An antibody against this site on a putative thioredoxin from Entamoeba has to cover exposed aromatic and proline rings while accommodating the hydroxyls, backbone groups and charges around them. Acidic and basic side chains lie close together, so a charge that complements one neighbor may repel the next. All structures and changes in binding described here are computed, and none has been measured.

Target: MEIKEQQEFLNTISNGRTIVFYHSSSCPSCRSIEPFFDEQVKLCQNEQLQFLKVNITDFPEIAQENNIRSVPTFVSYVNGVSTKRFTGAYRDEVERMISKNIKMLNE

Starting antibody Fv: VH: QVQLVQSGAEVKKPGSSVKVSCKASGGTFTDYFMHWVRQAPGQGLEWIGKILPGDGDANYNQKFKGRATITADKSTSTAYMELSSLRSEDTAVYYCARGDAGGIDGFHYWGQGTLVTVSS VL: QIQLTQSPSSLSASVGDRVTITCSASSSAGLIYWYQQKPGKAPKAWIYYTDKLYSGVPSRFSGSGSGTDYTLTISSLQPEDFATYYCQQEYRSPLTFGGGTKVEIK

Predicted starting complex, target first:
């Protein structure tokens, strides 16, 4: 889900497990990985794992507060707390981040 | 402005292990993958694996799984690659490399290389 | 694993010639990268995202392509362009490089 308001971001990450894809309009590698990310979200089919997209140009305050310096950046949150983050369009690492969060939900 | 400085050349016997270091300076260490790449004499480039230094999570080319161990020390901004059970075909220059802090993938920064020679 | 095949493996050309190097992927490779390597030196980042030059790379270099077929072009070869050029994909793990193209000046 592409966020449209800052409150939407805050409410979503505050409860449960959330993976956030930080991107910008002028990011070719973000465009390259976004279809892959969307496909992974669709295949996941786990309502307990939440997914957000945040355009850092549209939400510079979110980017600043979360220390997002470059895109694409992927961040995993548990009850509002960042647990893992990485920068770069690495499809294998997106898959691993999703798998780890699903594993933790089934424990 | 990231600079990657590697440890010096090594000569090893077959069956032994080698550990190469790569000290990073001039940028954020924890959020960016550090990669290891090797080049045998007169040959092309071969990716060994990568590590995310912030949590120590490493991922390997299957060819090296079981022999390569990639680690990082956040306190010294240093990544390490250890290769065990060395053979003569492991003779190569070993490089560390990473992307730019501006979000550009690919290997913008390269270490100077570490020659590892395996000979009986 | 995505295999990258570079062609030619080596070439000789004169100063001022237009040189084209190809990189063919066994499956879609997305945005690709090029490196220049001179003997005894580490590779240098040359082209990123298929068609963008790293800072300091001369404008006579260009990149193009998509999917499985990519090129690096030198519009007017200079003596300092003697090097081996490698393409690279980061689309799928393991990351892979082309076999390299050695460019020699006549």
């Amino acid at each position: 889900m592409e966020i449209k308001e800052q409150q939407e971001f805050l409410n979503t990450i505050s409860n449960g497990r959330t993976i956030v894809f930080y991107h910008s309009s002028s990011c070719p590698s973000c465009r390259s990985i976004e279809p892959f990310f969307d496909e992974q979200v669709k295949l996941c089919q786990n309502e307990q794992l939440q997914f957000l997209k945040v355009n850092i140009t549209d939400f510079p305050e979110i980017a600043q507060e979360n220390n997002i310096r470059s895109v694409p950046t992927f961040v995993s949150y548990v009850n509002g707390v960042s647990t893992k983050r990485f920068t770069g369009a690495y499809r294998d690492e997106v898959e691993r981040m999703i798998s780890k969060n699903i594993k933790m939900l089934n424990e | 402005q990231v600079q990657l400085v590697q440890s010096g050349a090594e000569v090893k016997k077959p069956g032994s292990s080698v550990k190469v270091s790569c000290k990073a300076s001039g940028g954020t260490f924890t959020d960016y993958f550090m990669h290891w790449v090797r080049q045998a004499p007169g040959q092309g480039l071969e990716w060994i694996g990568k590590i995310l230094p912030g949590d120590g999570d490493a991922n390997y080319n299957q060819k090296f799984k079981g022999r390569a161990t990639i680690t990082a020390d956040k306190s010294t901004s240093t990544a390490y690659m250890e290769l065990s059970s060395l053979r003569s075909e492991d003779t190569a220059v070993y490089y560390c490399a990473r992307g730019d802090a501006g979000g550009i993938d690919g290997f913008h920064y390269w270490g100077q290389g570490t020659l590892v020679t395996v000979s009986s | 694993q995505i295999q990258l095949t570079q062609s030619p493996s080596s070439l000789s050309a004169s100063v001022g010639d237009r040189v084209t190097i190809t990189c063919s992927a066994s499956s879609s490779a997305g945005l690709i990268y090029w490196y220049q390597q001179k003997p005894g030196k580490a590779p240098k980042a040359w082209i990123y995202y298929t068609d963008k030059l790293y800072s300091g790379v001369p404008s006579r270099f260009s990149g193009s392509g998509s999917g499985t077929d990519y090129t690096l072009t030198i519009s007017s070869l200079q003596p300092e362009d003697f090097a081996t050029y490698y393409c690279q994909q980061e689309y799928r793990s393991p990351l892979t490089f082309g076999g390299g193209t050695k460019v020699e000046i006549k």

Numbering runs sequentially along each chain. Antibody residues carry the prefix VH or VL, and residues without it belong to the target. Each mutant is made from the best design so far and compared with it.

As for VH His35Phe, in CDR-H1, the antibody is predicted to bind about as well as before. The histidine lies against the target's Tyr90 and hydrogen-bonds to it. Phenylalanine keeps only the packing, while VH Asn59 gains contacts with Glu93 and Arg96. The ring may matter more than the hydrogen bond, or the new contacts may offset its loss. The starting design stays.

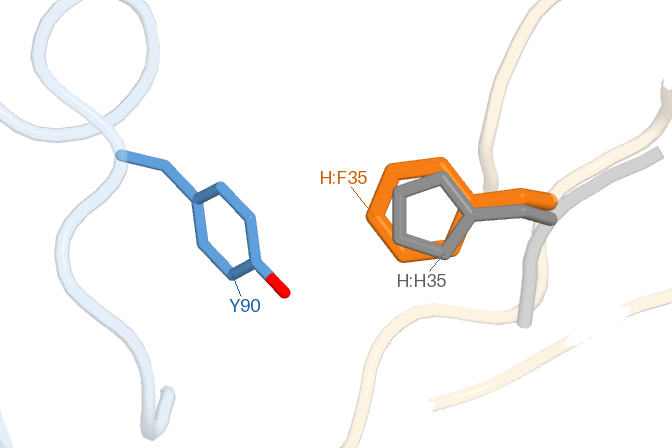
VH His35Phe beside Tyr90, with the old side chain in gray, the new one in orange and the target in blue. The close-ups each come from a single predicted structure, whose polar contacts are dashed; the text goes by what most predictions agree on, which may be fewer bonds.

In the model, VH Asp57Leu renders the antibody less sticky toward the target. This CDR-H2 aspartate forms salt bridges with Lys84 and Arg96, whereas leucine only grazes Lys84. Those bridges seem to be worth more than relief from the like charge of nearby Glu93, and the aspartate is kept.

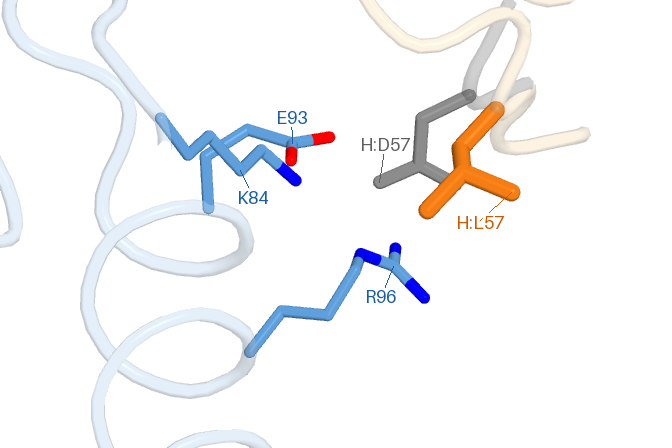
VH Asp57Leu with the target's Lys84, Glu93 and Arg96.

VH Thr28Ala together with VL Leu31Arg/Tyr49Arg appears highly detrimental to predicted binding. Beforehand, VH Thr28 hydrogen-bonds to Arg69, and the two VL residues, from CDR-L1 and CDR-L2, cover the helix at Pro28 and Ser29. The mutant cannot be placed reliably on the target and is dropped. Two long, charged side chains may suit that small, uncharged patch poorly, but no single mutation can be blamed.

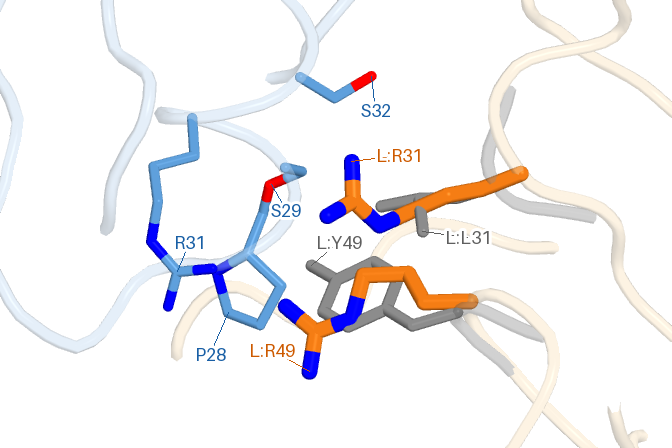
VL Leu31Arg/Tyr49Arg laid onto the earlier design's pose, with the target's Pro28, Ser29, Arg31 and Ser32.

It seems that VH Phe33Tyr, when placed in the best design so far, is inconsequential for predicted binding. Either ring at this CDR-H1 position rests against Phe86, Tyr90 and Glu93. The added hydroxyl hydrogen-bonds to Glu93, which may only repay the cost of taking both groups out of water. Phenylalanine stays.

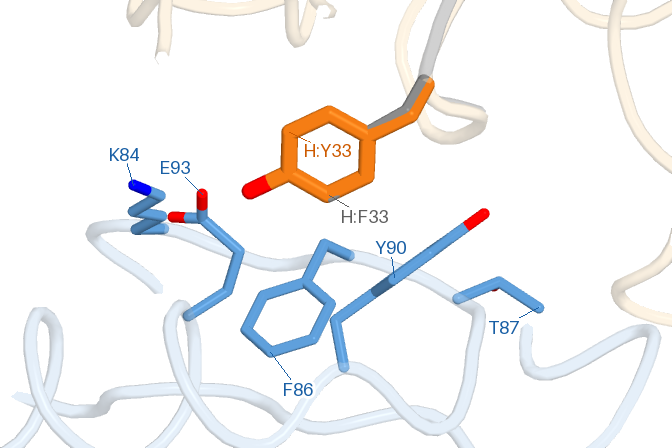
VH Phe33Tyr among the target's Lys84, Phe86, Thr87, Tyr90 and Glu93.

With VL Arg92Ile, in CDR-L3, modelled binding ends up about where it was. The arginine merely brushes Phe36 and Glu95, and isoleucine finds no lasting partner, although neighboring VL Ser93 gains a hydrogen bond to Asp92. The position looks peripheral, and the mutation is not kept.

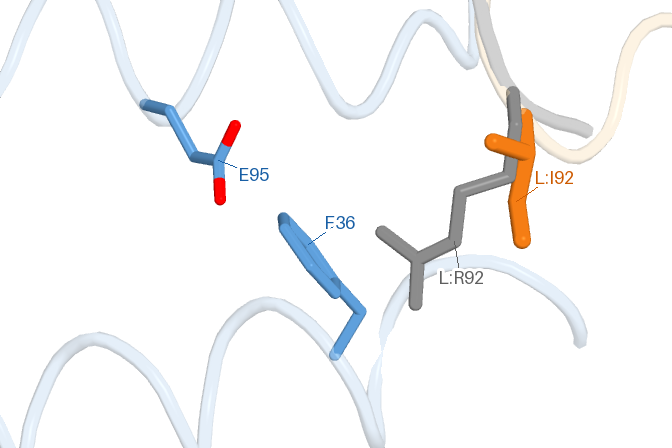
VL Arg92Ile with the target's Phe36 and Glu95.

VL Glu90Trp makes the antibody stickier toward the target in the prediction. The CDR-L3 glutamate hardly reaches Ala89 and Tyr90, but tryptophan packs against Tyr90. Further along the loop, VL Arg92 gains a salt bridge with Glu95 and VL Ser93 a hydrogen bond to Asp92. A broad indole probably covers the tyrosine better than a carboxylate with no charged partner does. This mutant becomes the best design so far.

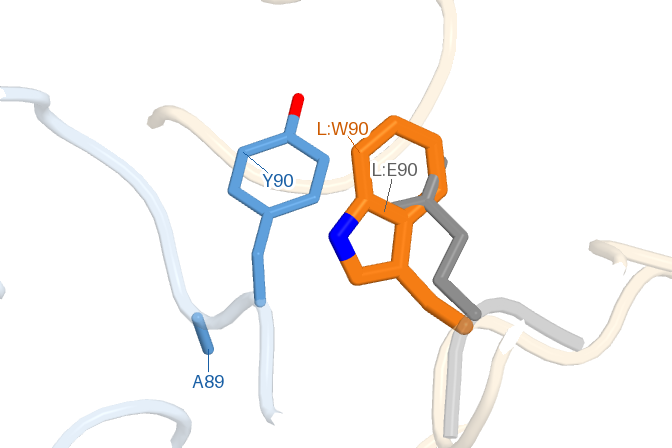
VL Glu90Trp with the target's Ala89 and Tyr90.

VH Gly102Gln appears to make little difference to computed binding. Both residues only skim Ser70 from CDR-H3, so the longer side chain finds nothing new to hold. Elsewhere, VH Asn59 settles against Arg96 and VL Leu31 loses its contact with Ser29. The glycine is retained.

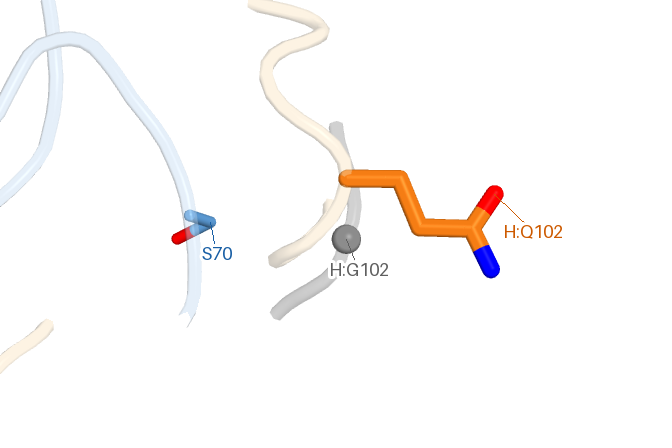
VH Gly102Gln near the target's Ser70.

Placed in the best design so far, VL Trp90Leu seems unfavorable to predicted binding. Leucine makes only glancing contact with Ala89 and Tyr90, much as glutamate did, and the salt bridge and hydrogen bond that arrived with tryptophan disappear. Hydrophobicity alone is apparently insufficient here, and the reach and flat face of the indole are the likely advantage. Tryptophan stays.

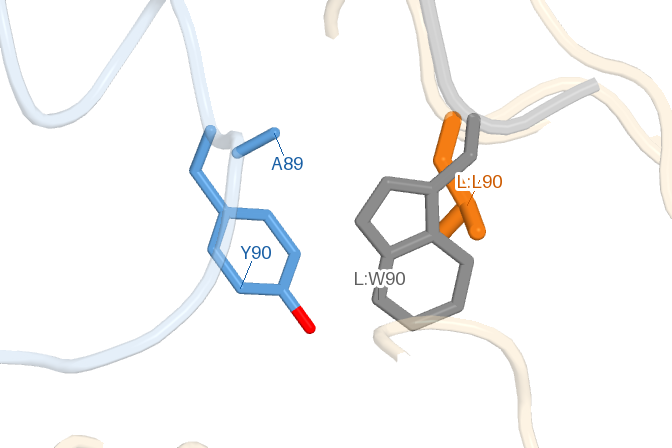
VL Trp90Leu with the target's Ala89 and Tyr90.

As for VH Tyr32Arg, the antibody is expected to bind far worse. The CDR-H1 tyrosine hydrogen-bonds to Ser70 and leans on Thr87, while the mutant yields no dependable pose from which to read new contacts. One possibility is that a positive charge is unwelcome on a loop that faces Arg69 and Arg85. The mutation is discarded.

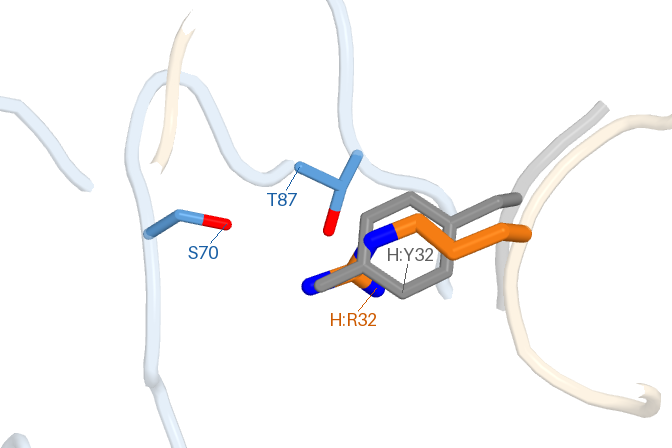
VH Tyr32Arg laid onto the earlier design's pose, with the target's Ser70 and Thr87.

In the model, VL Tyr91Leu leaves the antibody about as sticky as before. Leucine preserves this CDR-L3 position's packing against Arg91 but not its backbone hydrogen bond to that residue. The links from VL Arg92 to Glu95, VL Ser93 to Asp92 and VL Leu31 to Ser29 also go. The contacts do not explain why these losses cost so little. Tyrosine remains.

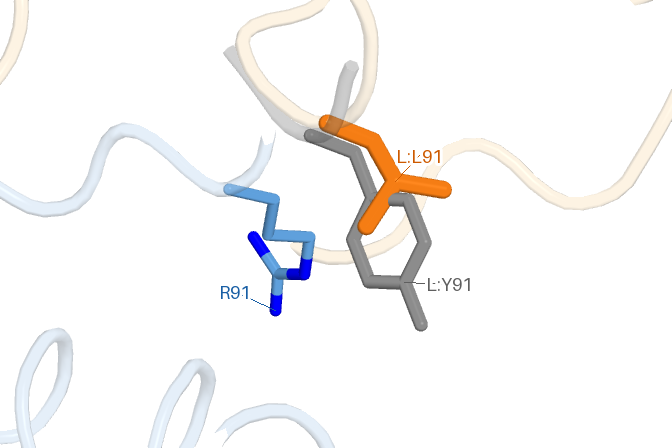
VL Tyr91Leu beside the target's Arg91.

VH Phe33Asn appears severely detrimental to modelled binding. The phenyl ring spans Phe86, Tyr90 and Glu93, and with asparagine in its place no trustworthy complex emerges. A short, polar amide is presumably a poor cover for two aromatic rings on the target. The best design so far is unchanged.

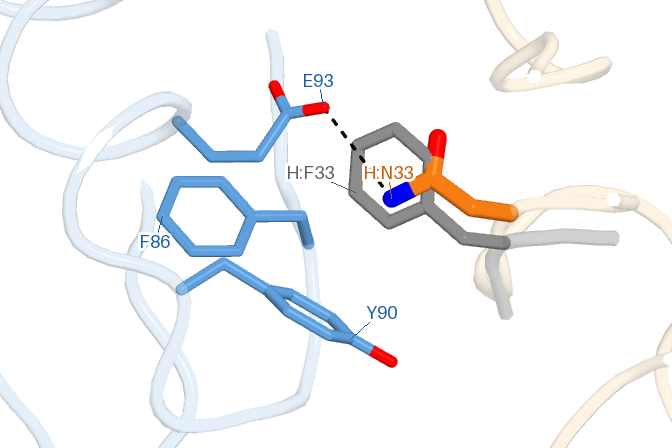
VH Phe33Asn with the target's Phe86, Tyr90 and Glu93.

It seems that VH Tyr32Leu/Leu52Asp combined with VL Arg92Ser is favorable to predicted binding. VH Leu32 keeps the packing against Thr87 and gives up the hydrogen bond to Ser70. In CDR-H2, VH Asp52 trades leucine's contacts with Lys84 and Phe86 for a salt bridge to Lys84. VL Ser92 loses the bridge to Glu95 and has no steady partner.

VH Asp31 also changes partners, leaving Arg85 and the backbone of Thr87 to pair with Arg69. Added negative charge beside Lys84 is a plausible source of the gain, but none of the three mutations is tested alone, so the credit belongs to the set. All three are carried forward.

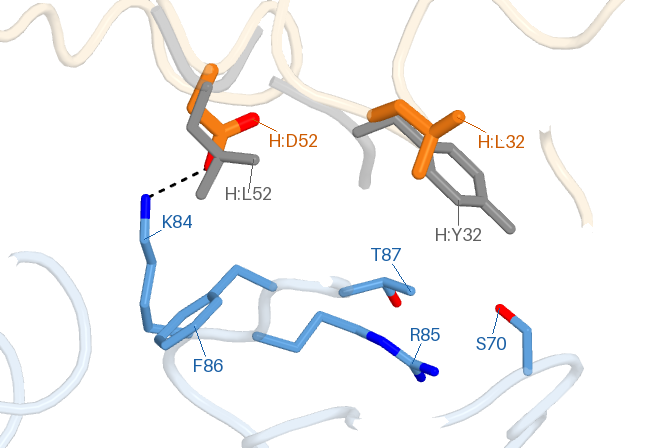
VH Tyr32Leu/Leu52Asp with the target's Ser70, Lys84, Arg85, Phe86 and Thr87.

With VH Phe33Tyr/Lys50Arg and VL Tyr91Phe, predicted binding ends up far worse. In the parent, VH Lys50 of CDR-H2 lies against Tyr90 and bridges Asp92 and Glu93, VH Phe33 covers the adjoining aromatic patch, and VL Tyr91 holds Arg91. The mutant's position on the target is too uncertain to interpret. VH Phe33Tyr alone was neutral in an earlier design and VL position 91 tolerated leucine, so suspicion falls on the bulkier arginine, though the combination could be responsible. None of the three is kept.

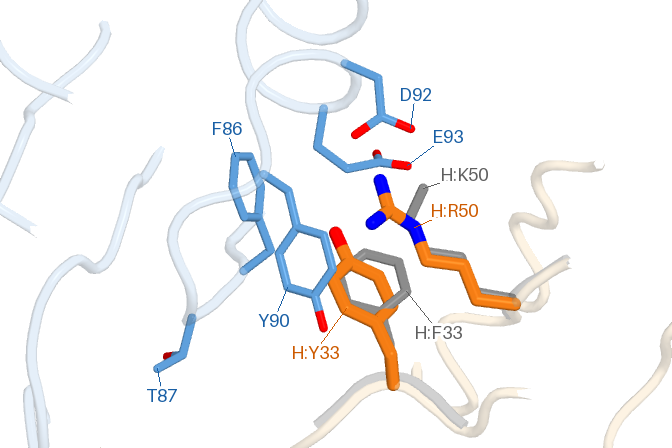
VH Phe33Tyr/Lys50Arg laid onto the earlier design's pose, with the target's Phe86, Thr87, Tyr90, Asp92 and Glu93.

VH Asp57Gly is computed to render the antibody much less sticky toward the target. In the best design so far the aspartate pairs with Arg96, and the glycine mutant settles into no convincing pose. Since leucine also lost ground here, the missing carboxylate is the likely common cause, and glycine may loosen the loop as well. Aspartate stays.

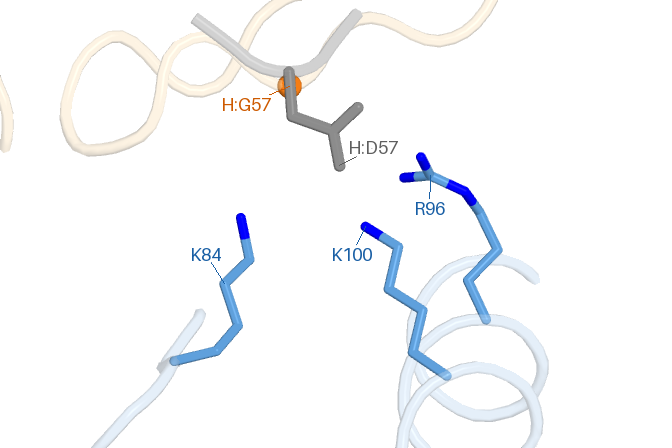
VH Asp57Gly laid onto the earlier design's pose, with the target's Lys84, Arg96 and Lys100.

VL Tyr49Trp appears beneficial to predicted binding. Like tyrosine, tryptophan sits against Pro28 and hydrogen-bonds to Ser29. Both this position and VL Leu31 stop packing against Ser29, which gains a hydrogen bond from VH Asp105 in CDR-H3. The larger ring may fit the proline better while letting the serine reach a second polar partner. This mutant becomes the best design so far.

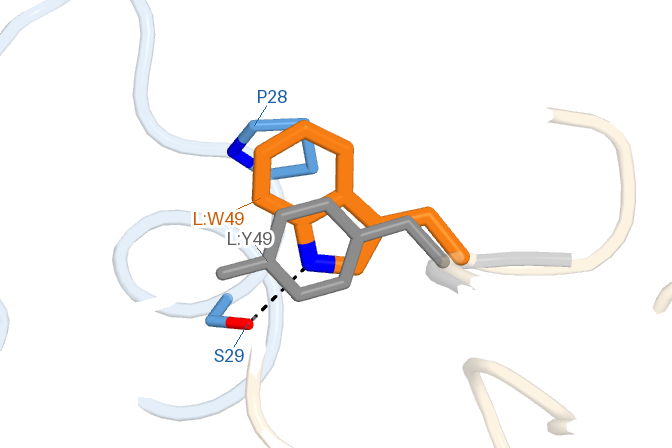
VL Tyr49Trp with the target's Pro28 and Ser29.

It seems that VH Phe33Leu, in this new background, is of little consequence for computed binding. Leucine holds on to Tyr90 but loses Phe86 and Glu93, and VL Trp90 drops a hydrogen bond it has been making to the Ala89 backbone. Taken with the tyrosine and asparagine mutants, this suggests that hydrophobic cover for Tyr90 is the main requirement and a ring is optional. Phenylalanine is retained.

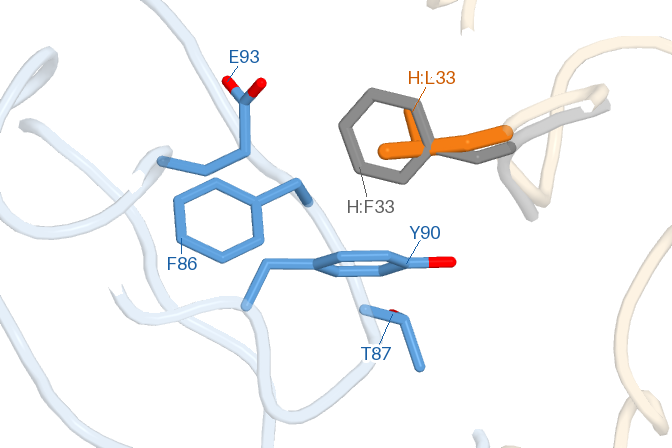
VH Phe33Leu with the target's Phe86, Thr87, Tyr90 and Glu93.

As for VH His35Ile, the antibody is predicted to bind far worse. Isoleucine keeps neither the packing nor the hydrogen bond with Tyr90. The losses spread: VH Lys50 comes off Tyr90, VH Asp105 no longer packs against Ala89, and VL Trp90 loses its bond to the Ala89 backbone. Because phenylalanine was tolerated earlier, a flat ring seems to support this cluster in a way that a branched aliphatic side chain cannot. Histidine stays.

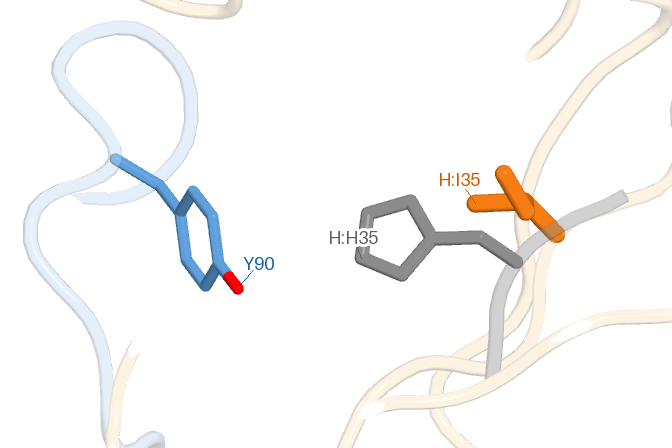
VH His35Ile beside the target's Tyr90.

In the model, VL Trp49Phe makes the antibody less sticky toward the target. Phenylalanine lies against Pro28 and Ser29 but cannot offer the hydrogen bond to Ser29 that both tryptophan and tyrosine make. That bond, along with the larger surface of the indole, probably accounts for the difference, and tryptophan is kept.

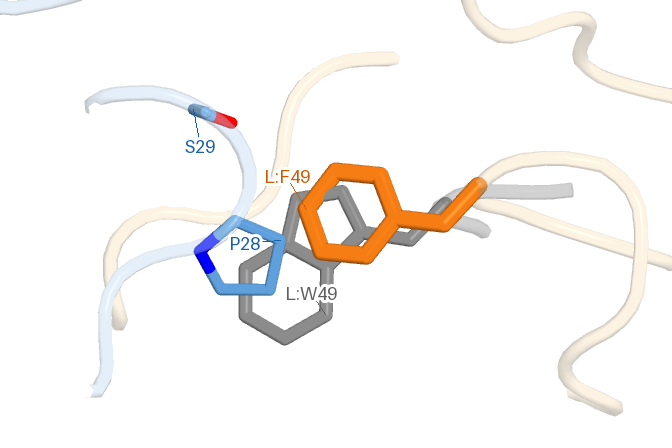
VL Trp49Phe with the target's Pro28 and Ser29.

The best design overall carries VH Tyr32Leu/Leu52Asp and VL Tyr49Trp/Glu90Trp/Arg92Ser. It is predicted to bind far better than the starting design, and its interface is modelled with confidence.

Final antibody Fv: VH: QVQLVQSGAEVKKPGSSVKVSCKASGGTFTDLFMHWVRQAPGQGLEWIGKIDPGDGDANYNQKFKGRATITADKSTSTAYMELSSLRSEDTAVYYCARGDAGGIDGFHYWGQGTLVTVSS VL: QIQLTQSPSSLSASVGDRVTITCSASSSAGLIYWYQQKPGKAPKAWIYWTDKLYSGVPSRFSGSGSGTDYTLTISSLQPEDFATYYCQQWYSSPLTFGGGTKVEIK

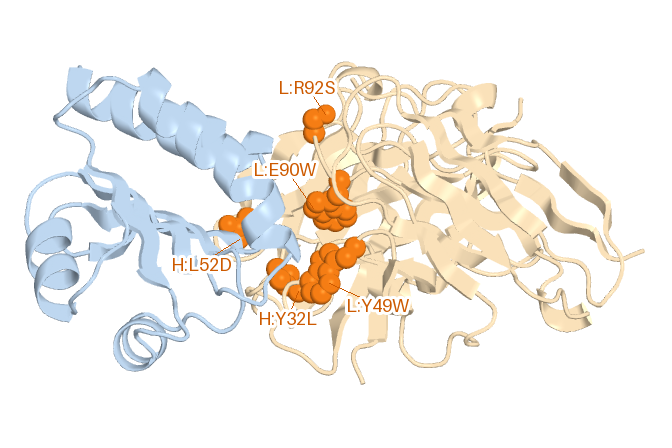
The whole final complex, with the target in pale blue, the antibody in pale orange and the side chains that differ from the start as orange spheres.

The predictions favor a binder that surrounds the target's Tyr90. That means tryptophan at VL 90, a flat ring such as histidine or phenylalanine at VH 35, and a largely hydrophobic side chain at VH 33, where phenylalanine, tyrosine and leucine all serve. At the second patch, Pro28 and Ser29, they favor a large aromatic at VL 49 that can also hydrogen-bond, with tryptophan the best of those tried.

Around this core, the favored charges complement the target locally: aspartates at VH 52, 55 and 57 face Lys84, the last also reaching Arg96, while VH Lys50 meets Asp92 and Glu93. Of these, only VH Asp57 is supported by single mutations. VH 32 can cover Thr87 with tyrosine or leucine, and VH 102, VL 91 and VL 92 tolerate the single substitutions tried.

To preserve predicted binding, avoid removing the acid at VH 57, placing a small polar residue at VH 33, replacing the ring at VH 35 with a branched aliphatic side chain, or shrinking the tryptophans at VL 49 and VL 90. Arginine is disfavored at VH 32 and is suspect at VH 50, VL 31 and VL 49, where it appears only alongside other mutations.